Mutating a minibinder against a DUF2750 domain protein

The target is a DUF2750 domain-containing protein from Macrococcus bovicus, and the binder is a helical miniprotein of 64 residues.

Target sequence: MIEKMTDEVPQLSQIIDVYKGGNKPKLGKWSFYPIKDKEFMKETALDLLEINKRNDYKDYFIIAHDKEESYLGISKKDGKLYCWCDWPEVEPQLMFENISELIAVYKRLPDYSSSNEQQSYLTEKLLQYEGLYYLFNPDIEYIAGNYSIEYFPQITFLYWDSEDKAKNYRKGNWDSFEIRYVERKEFIEMHLADFLDNDDYIGFNWKMDYEIDISPENFLNDF

Starting design: SIFRQALVNLRKKFKKKKGRGMSKGKAREIERLLNRVADLLKEGDPDNDPEIISLIRQIRELLR

The two are predicted to dock like this:
Amino acid sequence: MIEKMTDEVPQLSQIIDVYKGGNKPKLGKWSFYPIKDKEFMKETALDLLEINKRNDYKDYFIIAHDKEESYLGISKKDGKLYCWCDWPEVEPQLMFENISELIAVYKRLPDYSSSNEQQSYLTEKLLQYEGLYYLFNPDIEYIAGNYSIEYFPQITFLYWDSEDKAKNYRKGNWDSFEIRYVERKEFIEMHLADFLDNDDYIGFNWKMDYEIDISPENFLNDF
Amino acid sequence: SIFRQALVNLRKKFKKKKGRGMSKGKAREIERLLNRVADLLKEGDPDNDPEIISLIRQIRELLR
Repeated sequence: MIEKMTDEVPQLSQIIDVYKGGNKPKLGKWSFYPIKDKEFMKETALDLLEINKRNDYKDYFIIAHDKEESYLGISKKDGKLYCWCDWPEVEPQLMFENISELIAVYKRLPDYSSSNEQQSYLTEKLLQYEGLYYLFNPDIEYIAGNYSIEYFPQITFLYWDSEDKAKNYRKGNWDSFEIRYVERKEFIEMHLADFLDNDDYIGFNWKMDYEIDISPENFLNDF
Repeated sequence: SIFRQALVNLRKKFKKKKGRGMSKGKAREIERLLNRVADLLKEGDPDNDPEIISLIRQIRELLR
């Protein structure tokens, strides 16, 4: 049954397992569109068809949304997962290779109550260093960062306690970025101030994409 | 792409600074430059990269 519909809309084969636990599954902030009737594809077609009829981004098949009307979709061209939102307008941004990667990210992220404790711990660790390393593109004056999985479209900007850790992260899109160093005082007065102003986040010692986002407000609570 | 992420970041900075008081002329110029970057990114032509870089630098200077 589902196999017949995945032949016509192959993107649906990725999300079948998400619905094993119920008709309106969630992964973190992402609420998947419901299925009606007896078969997954019939219910998905009713509700997923309606939202996808309204979809301005014709190359994408919408599968989920958040409370702020951001969308998660599967590209019809490459089968990968993209996120976008209408207000403010953010065009589709590549986030995950597939649904399995998204699920794996949420399995390794702490739940909400543990996240606050881990942010506080990471903030304290970060502040023990005289300075931090980061990746910087001098052409566009931009610090390397990643869209936050939980706070999309906000960006988590990345810092490391050592040059080697920054170097290990400098791959793919970051190949051309320079390793820079910022002293703790300048980090607090310039970088952190900018993130507070923009509602952006901080990532510390990330080894892979989508680890813990540190709210810059944690640094204000250290008083 | 990194240019698309930078555009999102600049739009957020613009919105924040506009809300704290910015001349109408400066705001219109920044908005025009942001829209130009967005248009060039839609074309998807890597030959546009030098113009995109130049526009991003101009926007950052105006937002300084």

All structures and binding outcomes here are computed predictions, and none comes from an experiment.

The starting design meets the target with two helices. On helix 1, I2, F3, Q5, A6, V8 and N9 lie over a largely nonpolar patch that includes target I140, Y142, Y147 and I155. The same helix forms salt bridges from R4, K12, K13, K16 and R20 to the target's acidic residues. On helix 3, I53, I56, R57 and R60 rest against the target's D139 to E141 stretch. Each variant is made from the current lead, the best design so far, and compared with it.

1. As a result of I56L, predicted affinity decreases sharply. Binder I56, on helix 3, packs against target I140, whereas the leucine variant cannot be placed reliably on the target. The two side chains are equal in size but branch at different carbons, so the fit may depend on shape. I56 stays.

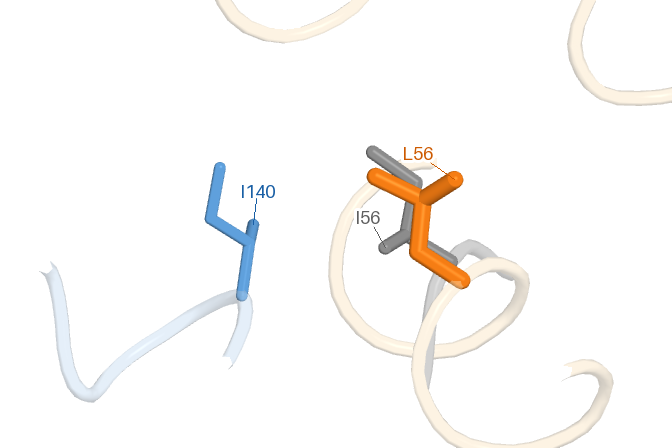
Binder mutation I56L beside target I140, with the old side chain in gray, the new one in orange and target residues in blue. Each close-up shows one of several predicted models, with close polar atoms joined by dashes; a bond that most other predictions lack is treated as absent in the text.

2. For Q5F, the computed verdict is a severely impaired binder. Q5, on helix 1, lies against target Y142, Y147 and I155 and hydrogen-bonds to Y142 and the backbone of G145. The variant yields no trustworthy complex. Phenylalanine has no polar group to offer this partly polar site, which may explain the loss. Q5 is kept.

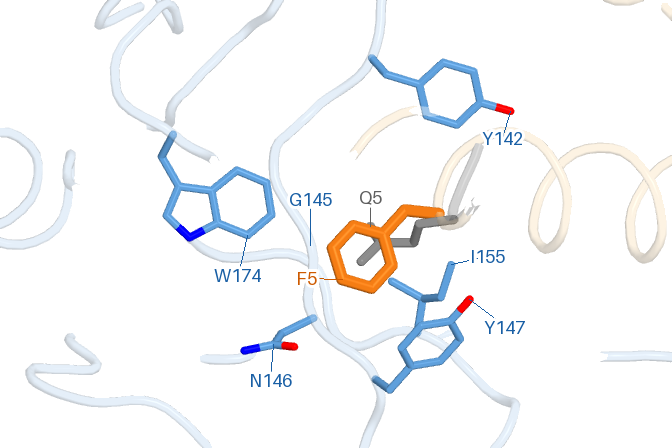
Binder mutation Q5F among target Y142, G145, Y147 and I155.

3. With R60Y in the binder, modelled binding worsens greatly. R60 reaches from helix 3 to pack on target E141 and hydrogen-bond to the backbone of I140 and E141. With tyrosine, the binder's position becomes uncertain. A rigid, neutral ring probably cannot replace a flexible, positive side chain beside this acidic stretch, and the mutation is dropped.

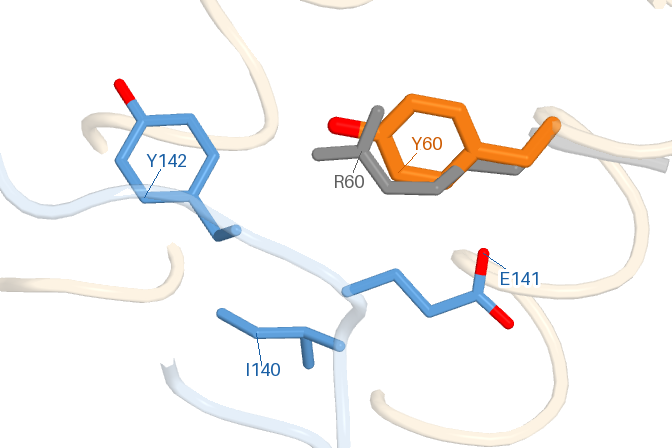
Binder mutation R60Y near target I140, E141 and Y142.

4. V8M+K16A leaves the design a much weaker binder in the prediction. On helix 1, V8 touches target V90 and Y147, while K16 packs on D197 and pairs with D199. No dependable arrangement emerges for the variant. Alanine cannot form that salt bridge, and methionine may fit poorly, but their effects cannot be separated. Neither is kept.

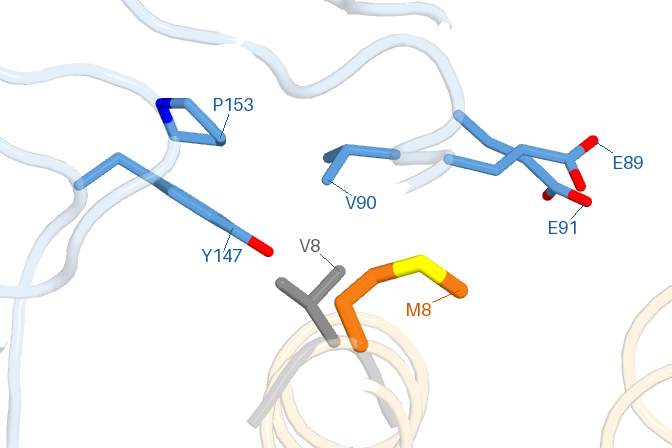
Binder mutation V8M with target V90, Y147 and P153.

5. For the Q5M variant, predicted binding deteriorates steeply, again without a well-defined complex. Methionine resembles glutamine in length and flexibility but lacks the amide that bonds to target Y142 and G145. Together with Q5F, this suggests that nonpolar packing alone is insufficient here. The current lead stands.

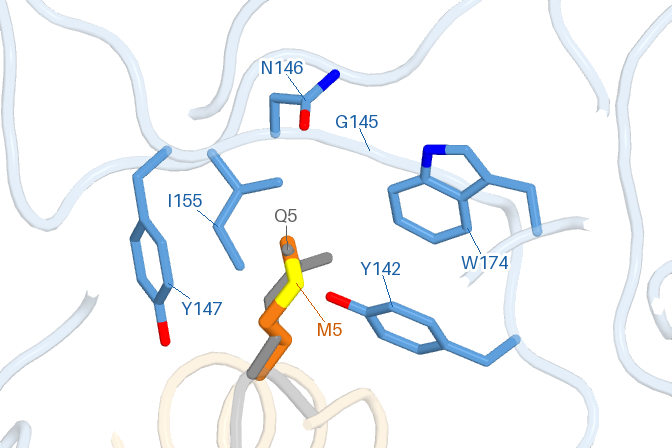
Binder mutation Q5M among target Y142, G145, Y147 and I155.

6. Variant Q5A+R60P has a computed affinity far below that of the current lead, and no reliable placement. Alanine removes the amide that bonds to target Y142 and G145. Proline removes the arginine that holds target E141 and may also distort helix 3. Either could be responsible, and both are discarded.

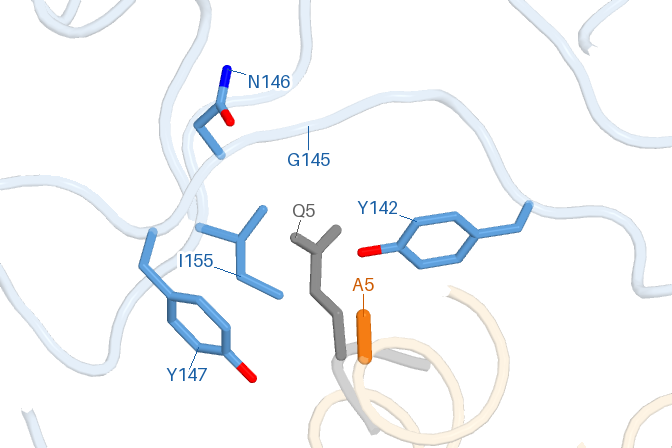
Binder mutation Q5A with target Y142, G145 and Y147.

7. As a result of K13P, expected affinity falls a long way. Binder K13 forms a salt bridge with target D194, while the variant has no settled position. Proline lacks both the charge and the backbone NH needed within a helix, so the damage may extend to the shape of helix 1. K13 remains.

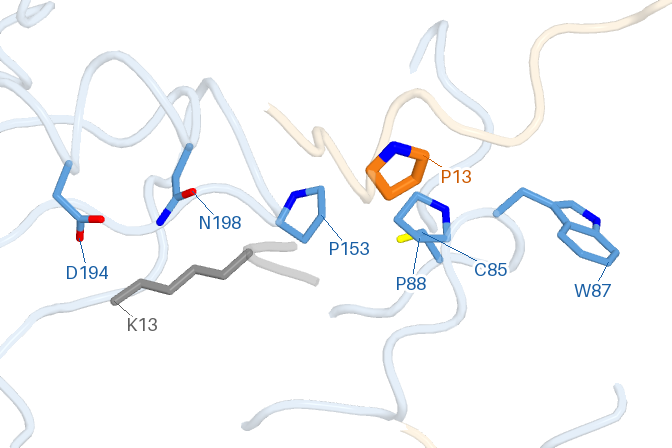
Binder mutation K13P, laid onto the earlier design's pose, near target D194 and N198.

8. For A6V, the predicted verdict is an improved binder. Both the old alanine and the new valine pack from helix 1 onto target Y142. No new partner appears, but valine's extra methyl groups plausibly cover the aromatic ring more fully. This variant becomes the current lead.

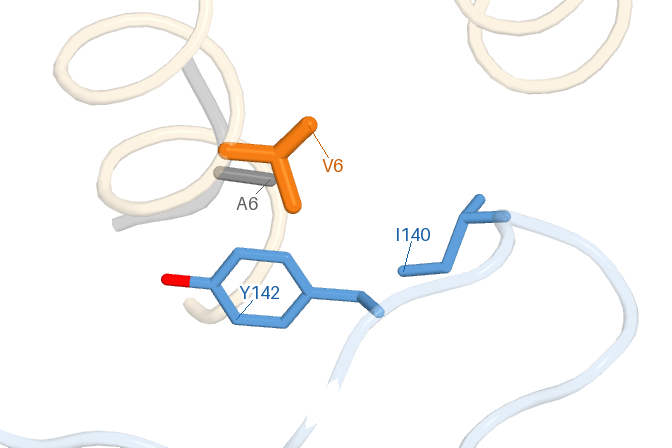
Binder mutation A6V beside target I140 and Y142.

9. With N9W+R57Q in the binder, modelled binding improves. N9 touches only target Y142, whereas W9 also reaches F157 and hydrogen-bonds to D200. An indole suits such a site, offering a broad face to aromatic neighbors and an NH to a carboxylate. On helix 3, Q57 keeps the hydrogen bond to the backbone of target D139 but gives up arginine's salt bridge and packing there. Elsewhere, binder V8 picks up target P88, and binder R60 loses its bonds to the target backbone. The added contacts make tryptophan a plausible cause, but neither mutation is isolated. Both enter the current lead.

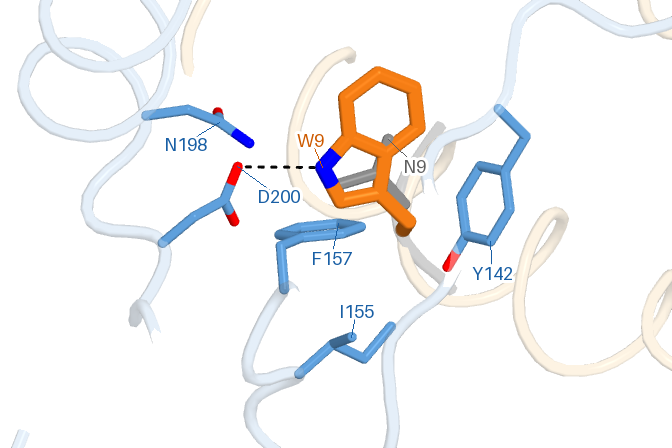
Binder mutation N9W with target Y142, F157 and D200.

10. Q5Y+R11H leaves the design about as good a binder in the prediction. Y5 loses glutamine's hydrogen bonds to target Y142 and G145, but forms one to N173 and extends its packing to N146, N173 and W174. Binder R11 only grazes target E89, while H11 bonds to W87 and packs on W87 and P88. Other contacts shift, including loss of the salt bridge from binder R4 to target E91. Tyrosine's hydroxyl may meet a polar need that phenylalanine and methionine cannot, although H11 or the changed lead could be compensating. The pair is not adopted.

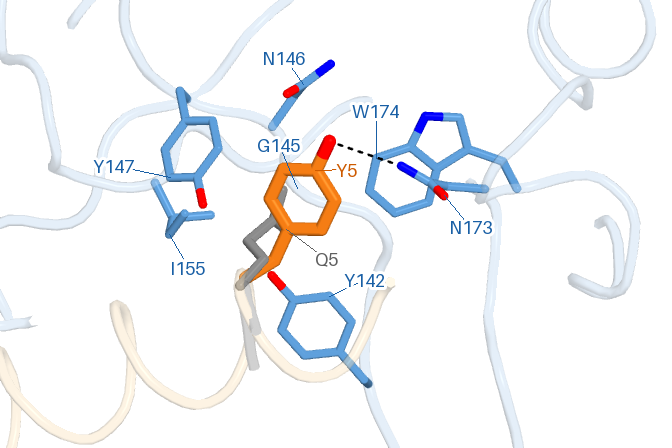
Binder mutation Q5Y among target Y142, Y147, N173 and W174.

11. For the W9Y variant, predicted binding persists essentially unchanged. Tyrosine still packs on target Y142 and F157 but lacks the hydrogen bond to D200. That bond therefore seems dispensable when a ring covers the aromatic pair, though binder R60 also regains a bond to the backbone of target E141. W9 stays.

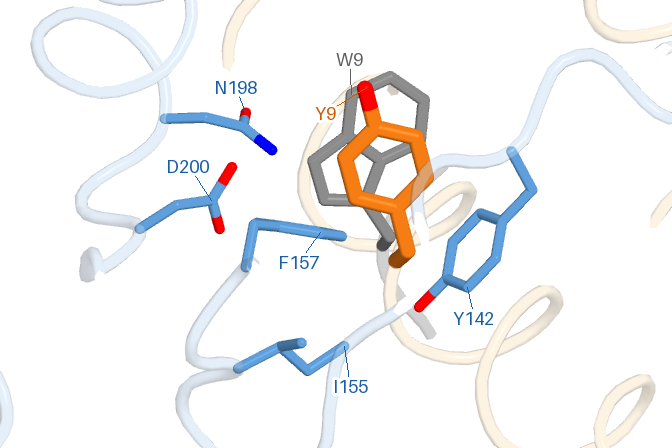
Binder mutation W9Y with target Y142, F157 and D200.

12. Variant R4K roughly matches the current lead in computed affinity. Lysine preserves the salt bridge from helix 1 to target E91, so either positive side chain appears adequate. New packing of binder W9 on target I155 and binder K15 on target W87 brings no clear benefit. R4 is retained.

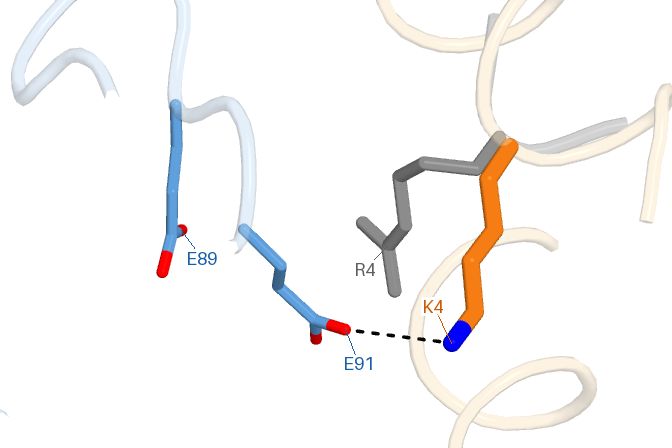
Binder mutation R4K near target E89 and E91.

13. As a result of V8H, predicted affinity increases. In the current lead, V8 touches only target P88. Histidine instead settles against V90, Y147, P153 and I155 and hydrogen-bonds to the backbone of P153. Its flat, polar ring probably fills the recess while satisfying a backbone group, which valine and methionine side chains cannot do. Nearby, binder W9 gains target I155, and the backbone of binder K13 bonds to target N198. This variant becomes the current lead.

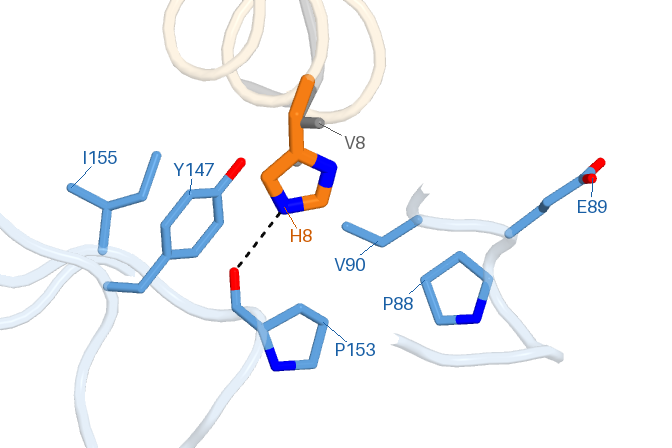
Binder mutation V8H among target P88, V90, Y147, P153 and I155.

14. For K12R, the computed verdict is a roughly equivalent binder. Both side chains hydrogen-bond to target Q154 and the backbone of N198 and form a salt bridge with D200. Arginine packs on P88 and Q154 instead of N198, while binder H8 trades target Y147 and P153 for E91. These exchanges seem to balance, and K12 is kept.

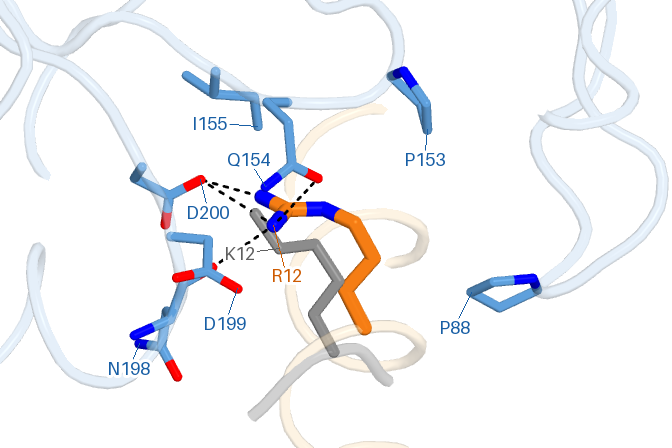
Binder mutation K12R with target Q154, N198 and D200.

15. With L63F in the binder, modelled binding stays about level. Neither side chain, near the end of helix 3, makes lasting contact with the target, so the larger ring apparently has nothing to add to the interface. L63 remains.

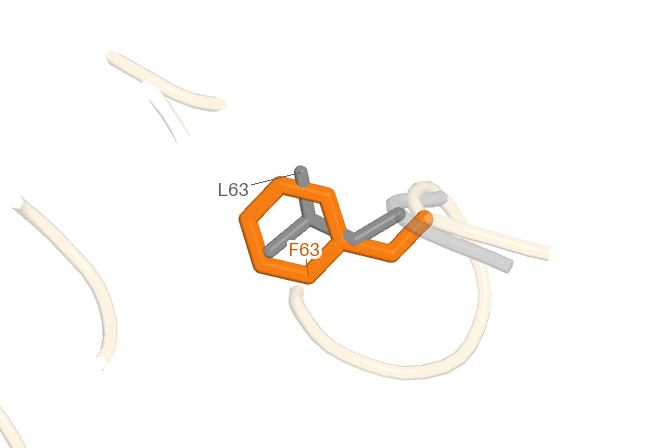
Binder mutation L63F, with no target residue close enough to be drawn.

16. W9H leaves the design a comparably good binder in the prediction. Histidine reproduces tryptophan's packing on target Y142, I155 and F157 and its hydrogen bond to D200, although binder K12 and K13 each lose a contact with target N198. With W9Y, this suggests that aromatic rings of several sizes serve here. W9 is retained.

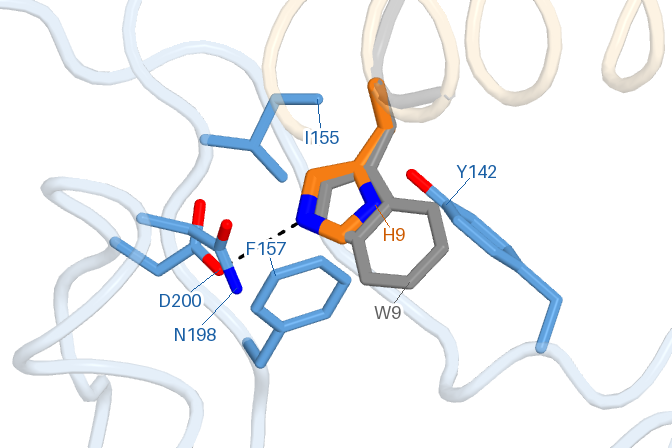
Binder mutation W9H with target Y142, I155, F157 and D200.

17. For the I53L+R64H variant, predicted binding deteriorates. L53, on helix 3, packs on target D139 and I140 as isoleucine does, but binder F3 loses contact with I140. At the binder's C terminus, R64 forms a salt bridge with target E141, whereas the mostly neutral H64 finds no regular partner. The lost charge pair or the altered packing could account for the decline. Neither mutation is kept.

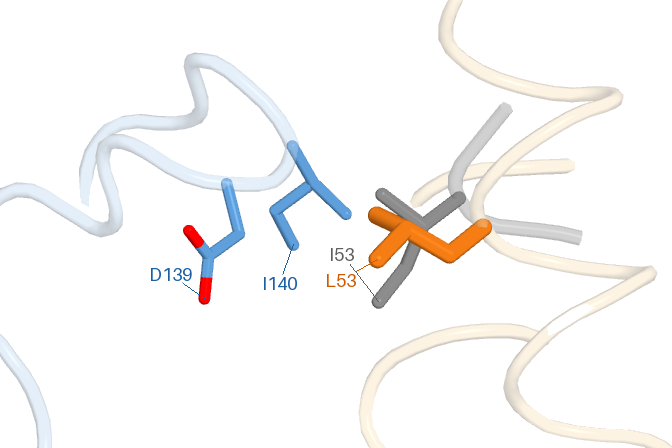
Binder mutation I53L beside target D139 and I140.

The best design overall is variant 13, which carries A6V+V8H+N9W+R57Q. It is predicted to bind far better than the starting design, and its interface is modelled with confidence.

Final design: SIFRQVLHWLRKKFKKKKGRGMSKGKAREIERLLNRVADLLKEGDPDNDPEIISLIQQIRELLR

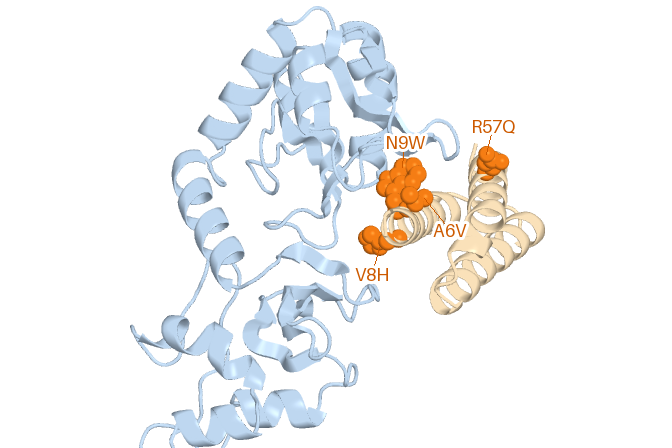
The whole final complex, with the target in pale blue, the binder in pale orange and side chains that differ from the start as orange spheres.

For this target, the predictions favor close packing by helix 1 around target Y142, Y147, I155 and F157, combined with well-placed polar groups. Binder position 5 suits a hydrogen-bonding side chain such as glutamine, position 6 prefers valine to alanine, and position 8 prefers histidine to valine. Position 9 accepts tryptophan, tyrosine or histidine. Binder I2 adds packing on target Y142 and W174, while F3, I53 and I56 enclose target I140.

Around this core, the favored design sets positive side chains against acidic ones: binder positions 4, 12, 16 and 20 face target E91, D200, D199 and D197, and R60 and R64 face E141. Lysine and arginine both serve at 4 and 12, while 57 can be neutral glutamine. The predictions argue against purely nonpolar residues at 5, leucine at 56, tyrosine at 60 and proline within the contacting helices. They also disfavor V8M+K16A and I53L+R64H, each of which gives up a salt bridge, though these are judged only as pairs.